# Side-chain substitutions in a minibinder against DNA polymerase III subunit chi

A tryptophan on a strand near the C-terminus marked the binding site on the target, DNA polymerase III subunit chi from Alphaproteobacteria. It lay against the third helix of the starting design, a 69-residue minibinder.

Target sequence: MNEGKDPSQLSVHAEAALLQIDFYHLRNADLATPLAMLAHKTVASGHKLLILAHEDSHVAISERLWTFRPDSFLAHAADENEGHENAQIWLTSDVAVNQIDARFLALTAGLEPPEVQKFDRVFNLFDGTSEVSVSAARDSWKRWSGKEDVACRYFAQDDQGRWSQKK

Starting binder sequence: DLQREVDEFHADEDEDPNETPAARRRRRRRENERFDRENEALLREAMEEAGGDVELGYILFFLALLFRN

Structure prediction before any mutation:
Amino acid sequence: MNEGKDPSQLSVHAEAALLQIDFYHLRNADLATPLAMLAHKTVASGHKLLILAHEDSHVAISERLWTFRPDSFLAHAADENEGHENAQIWLTSDVAVNQIDARFLALTAGLEPPEVQKFDRVFNLFDGTSEVSVSAARDSWKRWSGKEDVACRYFAQDDQGRWSQKK
Amino acid sequence: DLQREVDEFHADEDEDPNETPAARRRRRRRENERFDRENEALLREAMEEAGGDVELGYILFFLALLFRN
């Protein structure tokens, strides 16, 4: 039996979730500040955020999340302190440990797991002063920006640290 | 020079062998103008929400950019 002669006869117009990957080209290495702002907005919007970062960055990011604003604590869990099933933010070095079932993912330090397509929104934050980080971000942009099921946007900071969308 | 950094980051997108240099310039100009209008609209809304607090306005602008579709 040959393959069906009408492979385009899809029984369902899939409500395919469009993966959106936003690239944030920072002027400096302070990713913790924009991560805290992103986490705040994510929680305020009723979503959960997974933050992928090298373990040696977890303390700095965690401290910023706790101190983001005097009256705003961004409660979060980390890999070694599991047990907060109601946490809305999870800081991890391995996205396979997604115990809060987050649909939003923040990437740092050029990390990009194969699981990125399992998320609805991905935020790729990268240090524009690091040639390695910029190169990794450019590779990621090239990998995803032409894909039909993926929407990519690119934001950069001017000399005064003001953001704007450039692509 | 922000625009130069942006152009360098996206240089691969401008290597369409079937696009003439003149067509590339026109496409880039239209894209820049579109983003400028969109950025200005979001910034205006954020500044109105901030009620004259310029620093708050830019914070609100960034937060709006994070979740814009």

All structures and binding outcomes were computed, and none was tested by experiment. Each step substituted binder residues in the parent sequence, meaning the best design up to that point, and was compared with it.

Step 1. With V6Q, N39Q and F67E, predicted affinity decreased. Binder V6 had rested against target Y154 and K166, N39 had hydrogen-bonded to the backbone of target Q165, and F67 had nestled among target K41, T42, S45, F104 and F123. The variant could not be placed reliably. Burying a glutamate was a plausible cost, but its effect was not isolated.

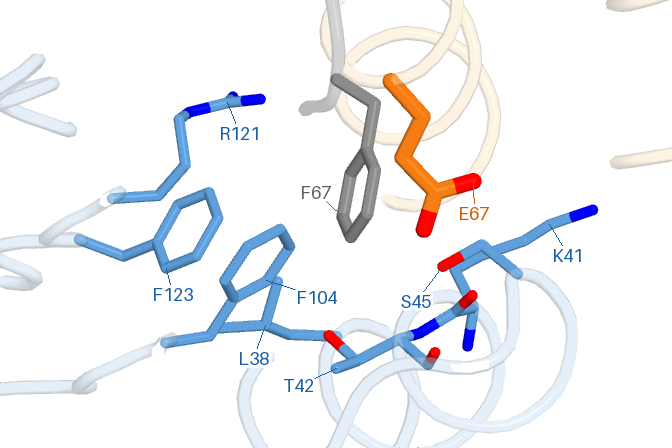
Binder F67E, with the old side chain in gray, the new one in orange, and target residues including K41, F104 and F123 in blue. These views use one predicted model apiece and draw its polar contacts as dashes; the description keeps to bonds found in a majority of the models.

Step 2. The F35D variant was expected to be a weaker binder. The ring had lain along target Q165, K166 and K167, and no dependable pose emerged without it. Packing against these long side chains apparently mattered more than offering the lysines an opposite charge.

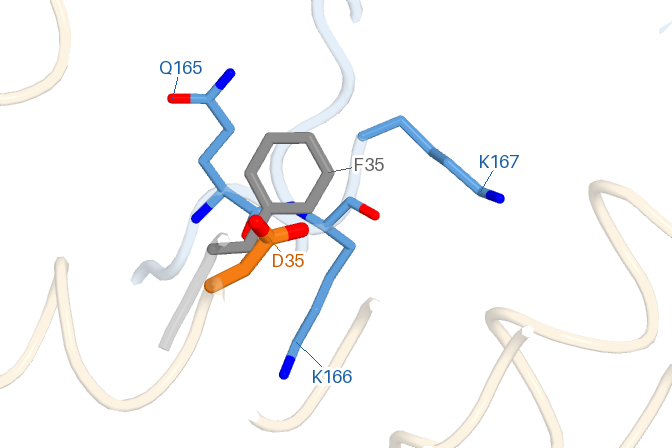
Binder F35D beside target Q165, K166 and K167.

Step 3. L65I decreased predicted affinity. Leucine had contacted target F155 and W163, whereas the variant's placement was uncertain. Isoleucine is the same size but branches nearer the backbone, which may have suited the helix or this aromatic surface less well.

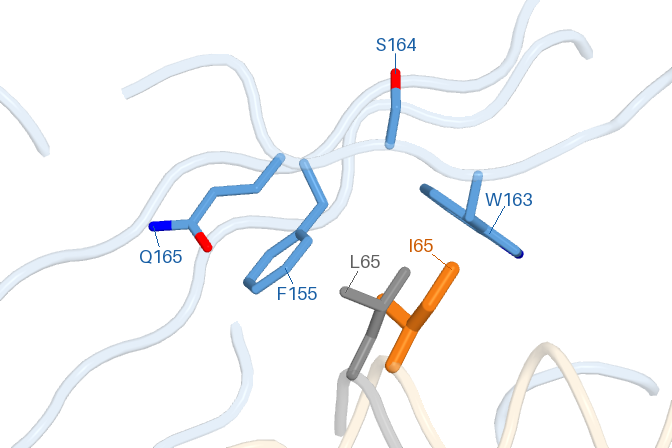
Binder L65I with target F155 and W163.

Step 4. Predicted affinity fell with E38N and F62M. Binder E38 had only grazed target Q165, while F62 had sat among target Y24, P34, M37 and W163. Losing the ring seemed the likelier cause, although the substitutions came together and gave no trustworthy model of the complex.

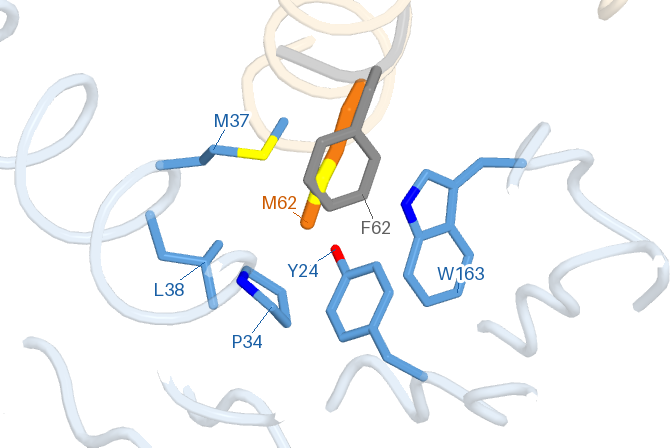
Binder F62M among target Y24, P34, M37 and W163.

Step 5. Together, D12E, F67Q and N69V were expected to make a weaker binder. Binder D12 had formed a salt bridge with target K142, F67 had occupied the patch around target F104, and N69 had made little contact. The new binding mode was unresolved. As in step 1, a polar replacement for F67 was a possible but unproven cause.

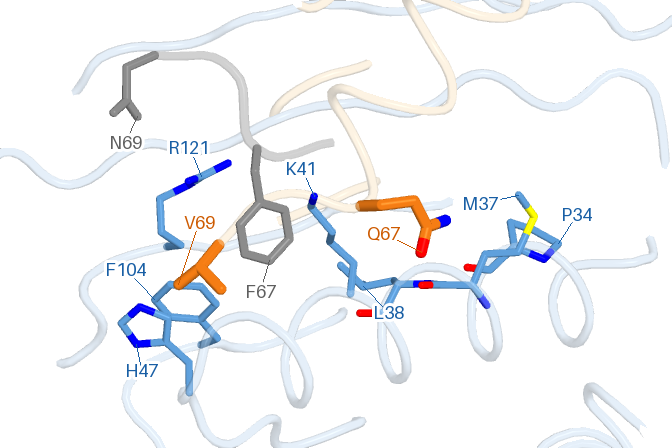
Binder F67Q and N69V, overlaid on the earlier pose, near target K41, F104 and R121.

Step 6. After L65T, predicted affinity decreased. No reliable pose showed what replaced leucine's contacts with target F155 and W163. Threonine shares isoleucine's beta branch, so the two results suggested a preference for leucine's shape.

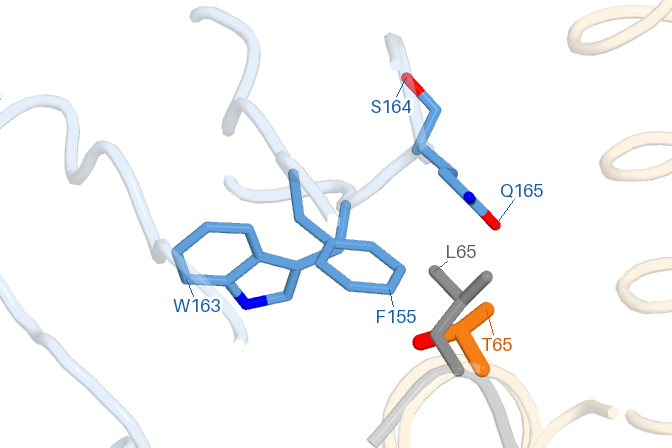
Binder L65T beside target F155 and W163.

Step 7. F9Y was expected to yield a weaker binder. Phenylalanine had been surrounded by target F126, V134, A137, R138, W141 and Y154, and the variant could not be positioned with confidence. This largely nonpolar pocket may have had little tolerance for an added hydroxyl.

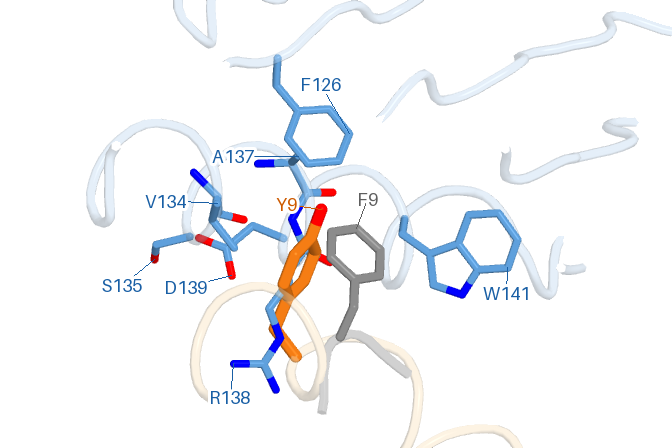
Binder F9Y, overlaid on the earlier pose, among target F126, V134, R138 and W141.

Step 8. F35K lowered predicted affinity. The fit against target Q165, K166 and K167 became uncertain. Charge repulsion was possible, but aspartate had also fared poorly, making loss of the aromatic ring the simpler explanation.

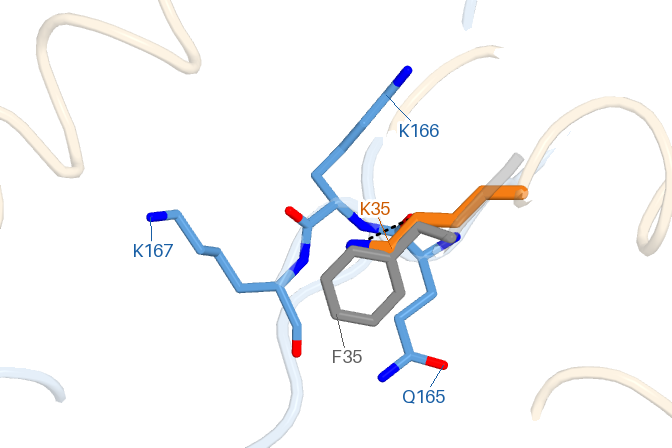
Binder F35K with target Q165, K166 and K167.

Step 9. With E13I, L43E and R68K, predicted affinity increased. Binder position 13 gave up a hydrogen bond to target W141 but extended its packing from that ring to target Y154 and K166. Position 43, previously without a stable contact, formed a salt bridge with target R162. Binder R68 had hydrogen-bonded to target Q20, R153 and Q165 while lying near the positive charge of R153, which K68 merely brushed. The binder also shifted, moving its L2 toward target T129 and E131. No single substitution could be credited, and all three entered the parent sequence.

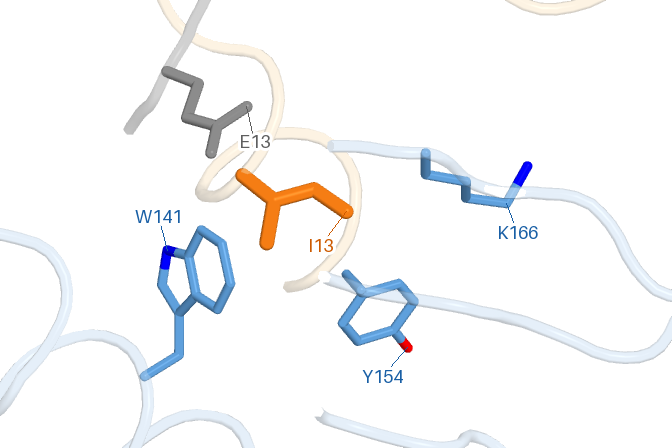
Binder E13I, with the old binder overlaid on the new pose, beside target W141, Y154 and K166.

Step 10. E8D left predicted affinity essentially unchanged. Both acids formed a salt bridge with target R138, suggesting that the shorter side chain sufficed. The parent sequence kept E8.

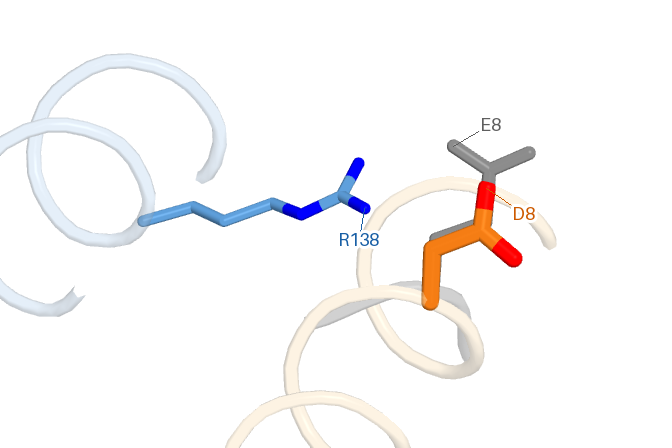
Binder E8D next to target R138.

Step 11. The V6F variant was expected to be a much weaker binder. In the parent's pose, valine touched target H25 and V134, but phenylalanine retained only H25. The ring may have been too bulky, and a new salt bridge between binder D36 and target R162 evidently did not compensate.

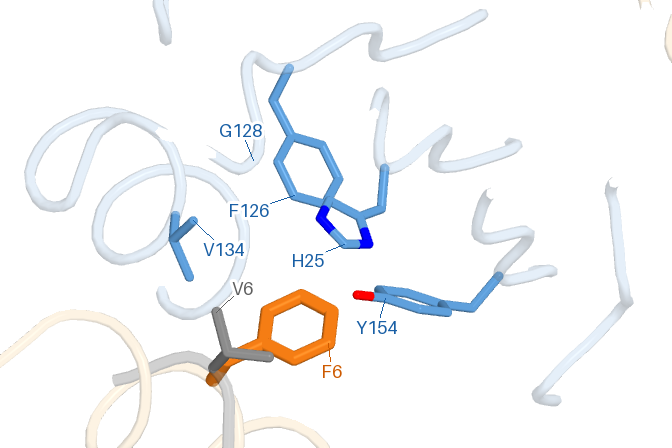
Binder V6F near target H25, V134 and Y154.

Step 12. Predicted affinity stayed about level with N32K and L63M. Binder position 32 lost a marginal contact with target Q165, while methionine kept target M37 and also reached H40. The pose shifted, returning binder L2 to target D158 and K166. Neither substitution was retained.

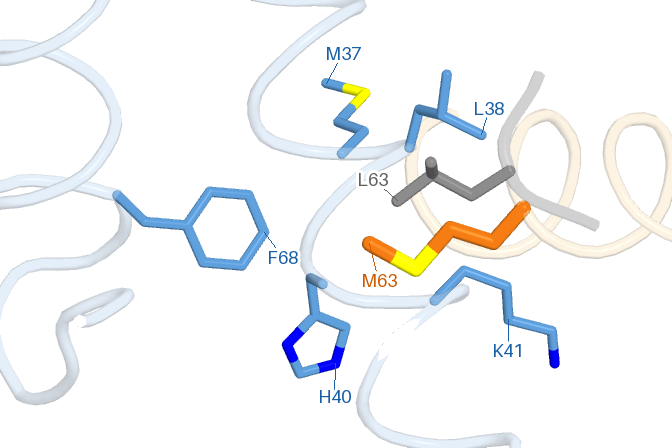
Binder L63M with target M37, H40 and K41.

Step 13. R26A with L63I was expected to give a stronger binder. Neither residue at position 26 engaged the target steadily, whereas isoleucine added target L38 and K41 to the existing M37 contact. Elsewhere, binder E49, E55 and L56 gained contacts with target R69, N28 and M37, respectively, and binder R27 no longer lay near the like charge of target K167. Binder F62 and L65 lost some packing. A closer fit at position 63 was a plausible but unisolated cause, and both substitutions were carried forward.

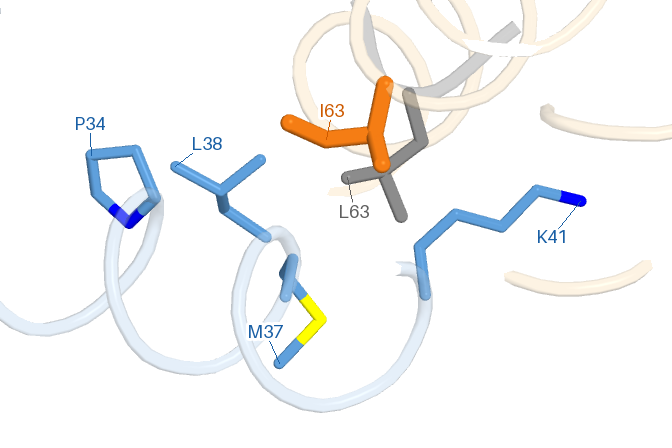
Binder L63I against target M37, L38 and K41.

Step 14. F9E and I63D sharply decreased predicted affinity. Binder F9 had filled the pocket by target F126 and W141, and I63 had covered target M37, L38 and K41. No credible pose was found. Both substitutions put carboxylates at largely nonpolar sites, where shedding water would probably be costly.

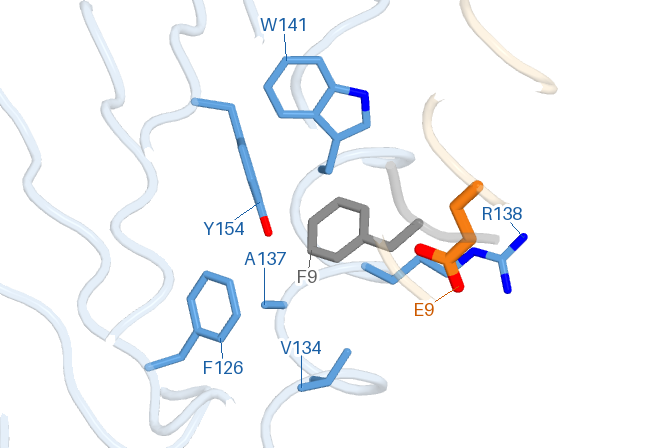
Binder F9E, overlaid on the earlier pose, among target F126, R138, W141 and Y154.

Step 15. With H10F, predicted affinity increased greatly. Histidine had hydrogen-bonded to target H25 and Y154 and leaned on Y154 and K166. Phenylalanine instead lay against target W141, Y154 and K167, and the binder shifted so that its L2 met target A156, Q157 and D158. A nonpolar ring beside the target's aromatic residues appeared to outweigh the lost hydrogen bonds. H10F joined the parent sequence.

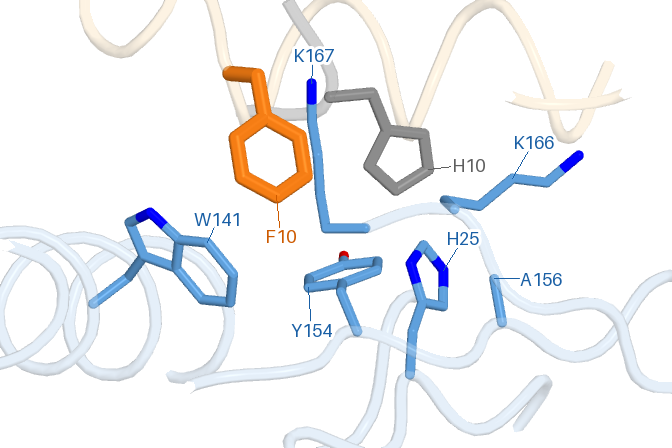
Binder H10F with target H25, W141, Y154 and K167.

Step 16. The variant carrying D12L and D14F was expected to be a far weaker binder. Binder D12 had formed salt bridges with target R138 and K142, and D14 with target K167. Leucine scarcely reached R138, phenylalanine settled against target W141, and binder E31 also lost its bridge to K167. This basic rim seemed to need acidic partners more than extra hydrophobic surface.

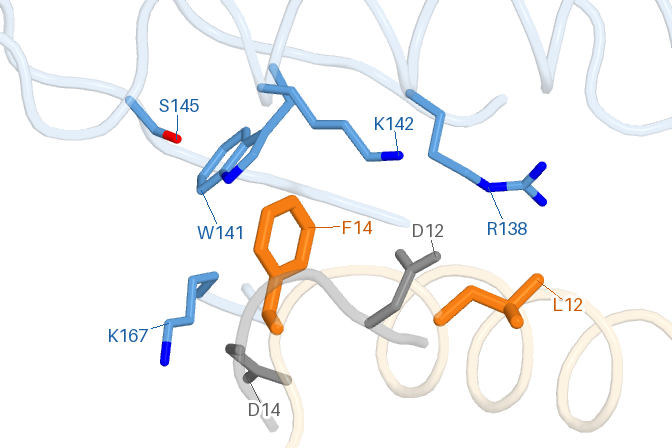
Binder D12L and D14F near target R138, W141, K142 and K167.

Step 17. Predicted affinity dropped steeply with F35Q and L66F. Glutamine touched and hydrogen-bonded to target Q165 but lost the ring's packing against K166 and K167. At position 66, phenylalanine kept contacts with target L38, F123 and R121 but lost Y24. The result agreed with the earlier F35 substitutions, although L66F may also have contributed.

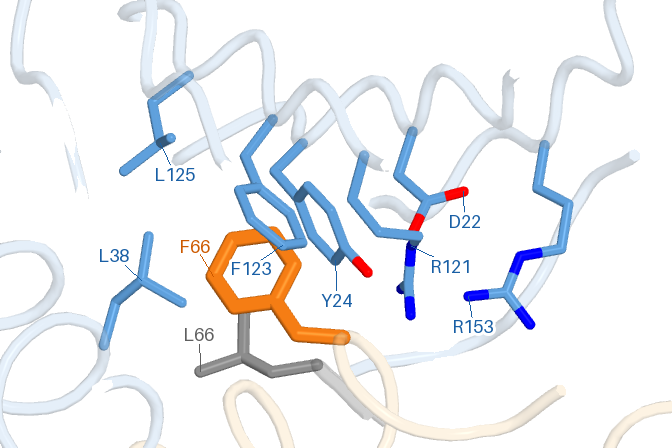
Binder L66F among target Y24, L38, R121 and F123.

Step 18. E8A and K68R made little difference to predicted affinity. Binder E8 by then only skimmed target R138, to which alanine formed a backbone hydrogen bond. Arginine kept the backbone bond to target R153 and remained near its like charge, but lost the bond to target Q165. The parent sequence stood.

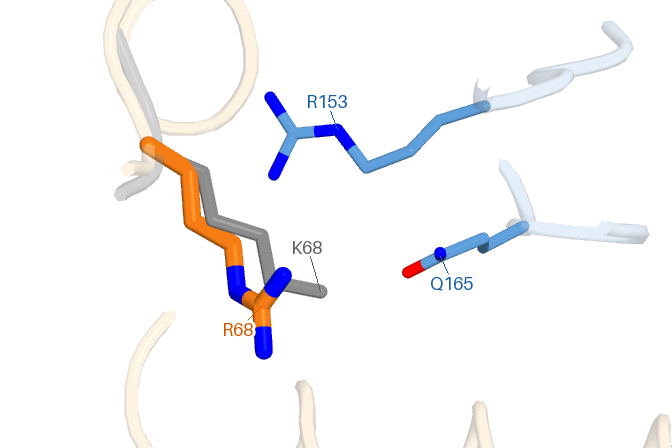
Binder K68R beside target R153 and Q165.

The best design overall arose in step 15 and carried H10F, E13I, R26A, L43E, L63I and R68K. Its interface was modelled with confidence, and it was expected to be a much stronger binder than the starting design.

Final binder sequence: DLQREVDEFFADIDEDPNETPAARRARRRRENERFDRENEALEREAMEEAGGDVELGYILFFIALLFKN

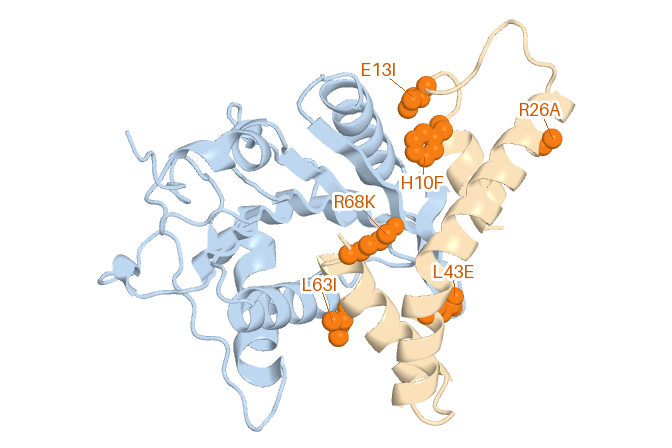
The final complex, with the target in pale blue, the binder in pale orange and side chains differing from the start as orange spheres.

Overall, the predictions favored a binder that covered two hydrophobic regions. Around target W141 and Y154, they favored phenylalanine at binder positions 9 and 10, with a compact valine at 6. Across the surface spanning target W163, M37 and F104, they favored leucine at 65 and, on evidence from combined substitutions, binder F62, I63, L66 and F67. Binder position 35 did best with an aromatic ring along target Q165 to K167.

At the basic rim, the preferred design paired binder D12, D14, E31 and E43 with target R138, K142, K167 and R162, while binder positions 8 and 68 tolerated some change. The predictions argued against polar or charged replacements for the hydrophobic anchors, beta branching at 65, a bulky ring at 6, and exchanging both loop aspartates at 12 and 14 for nonpolar residues.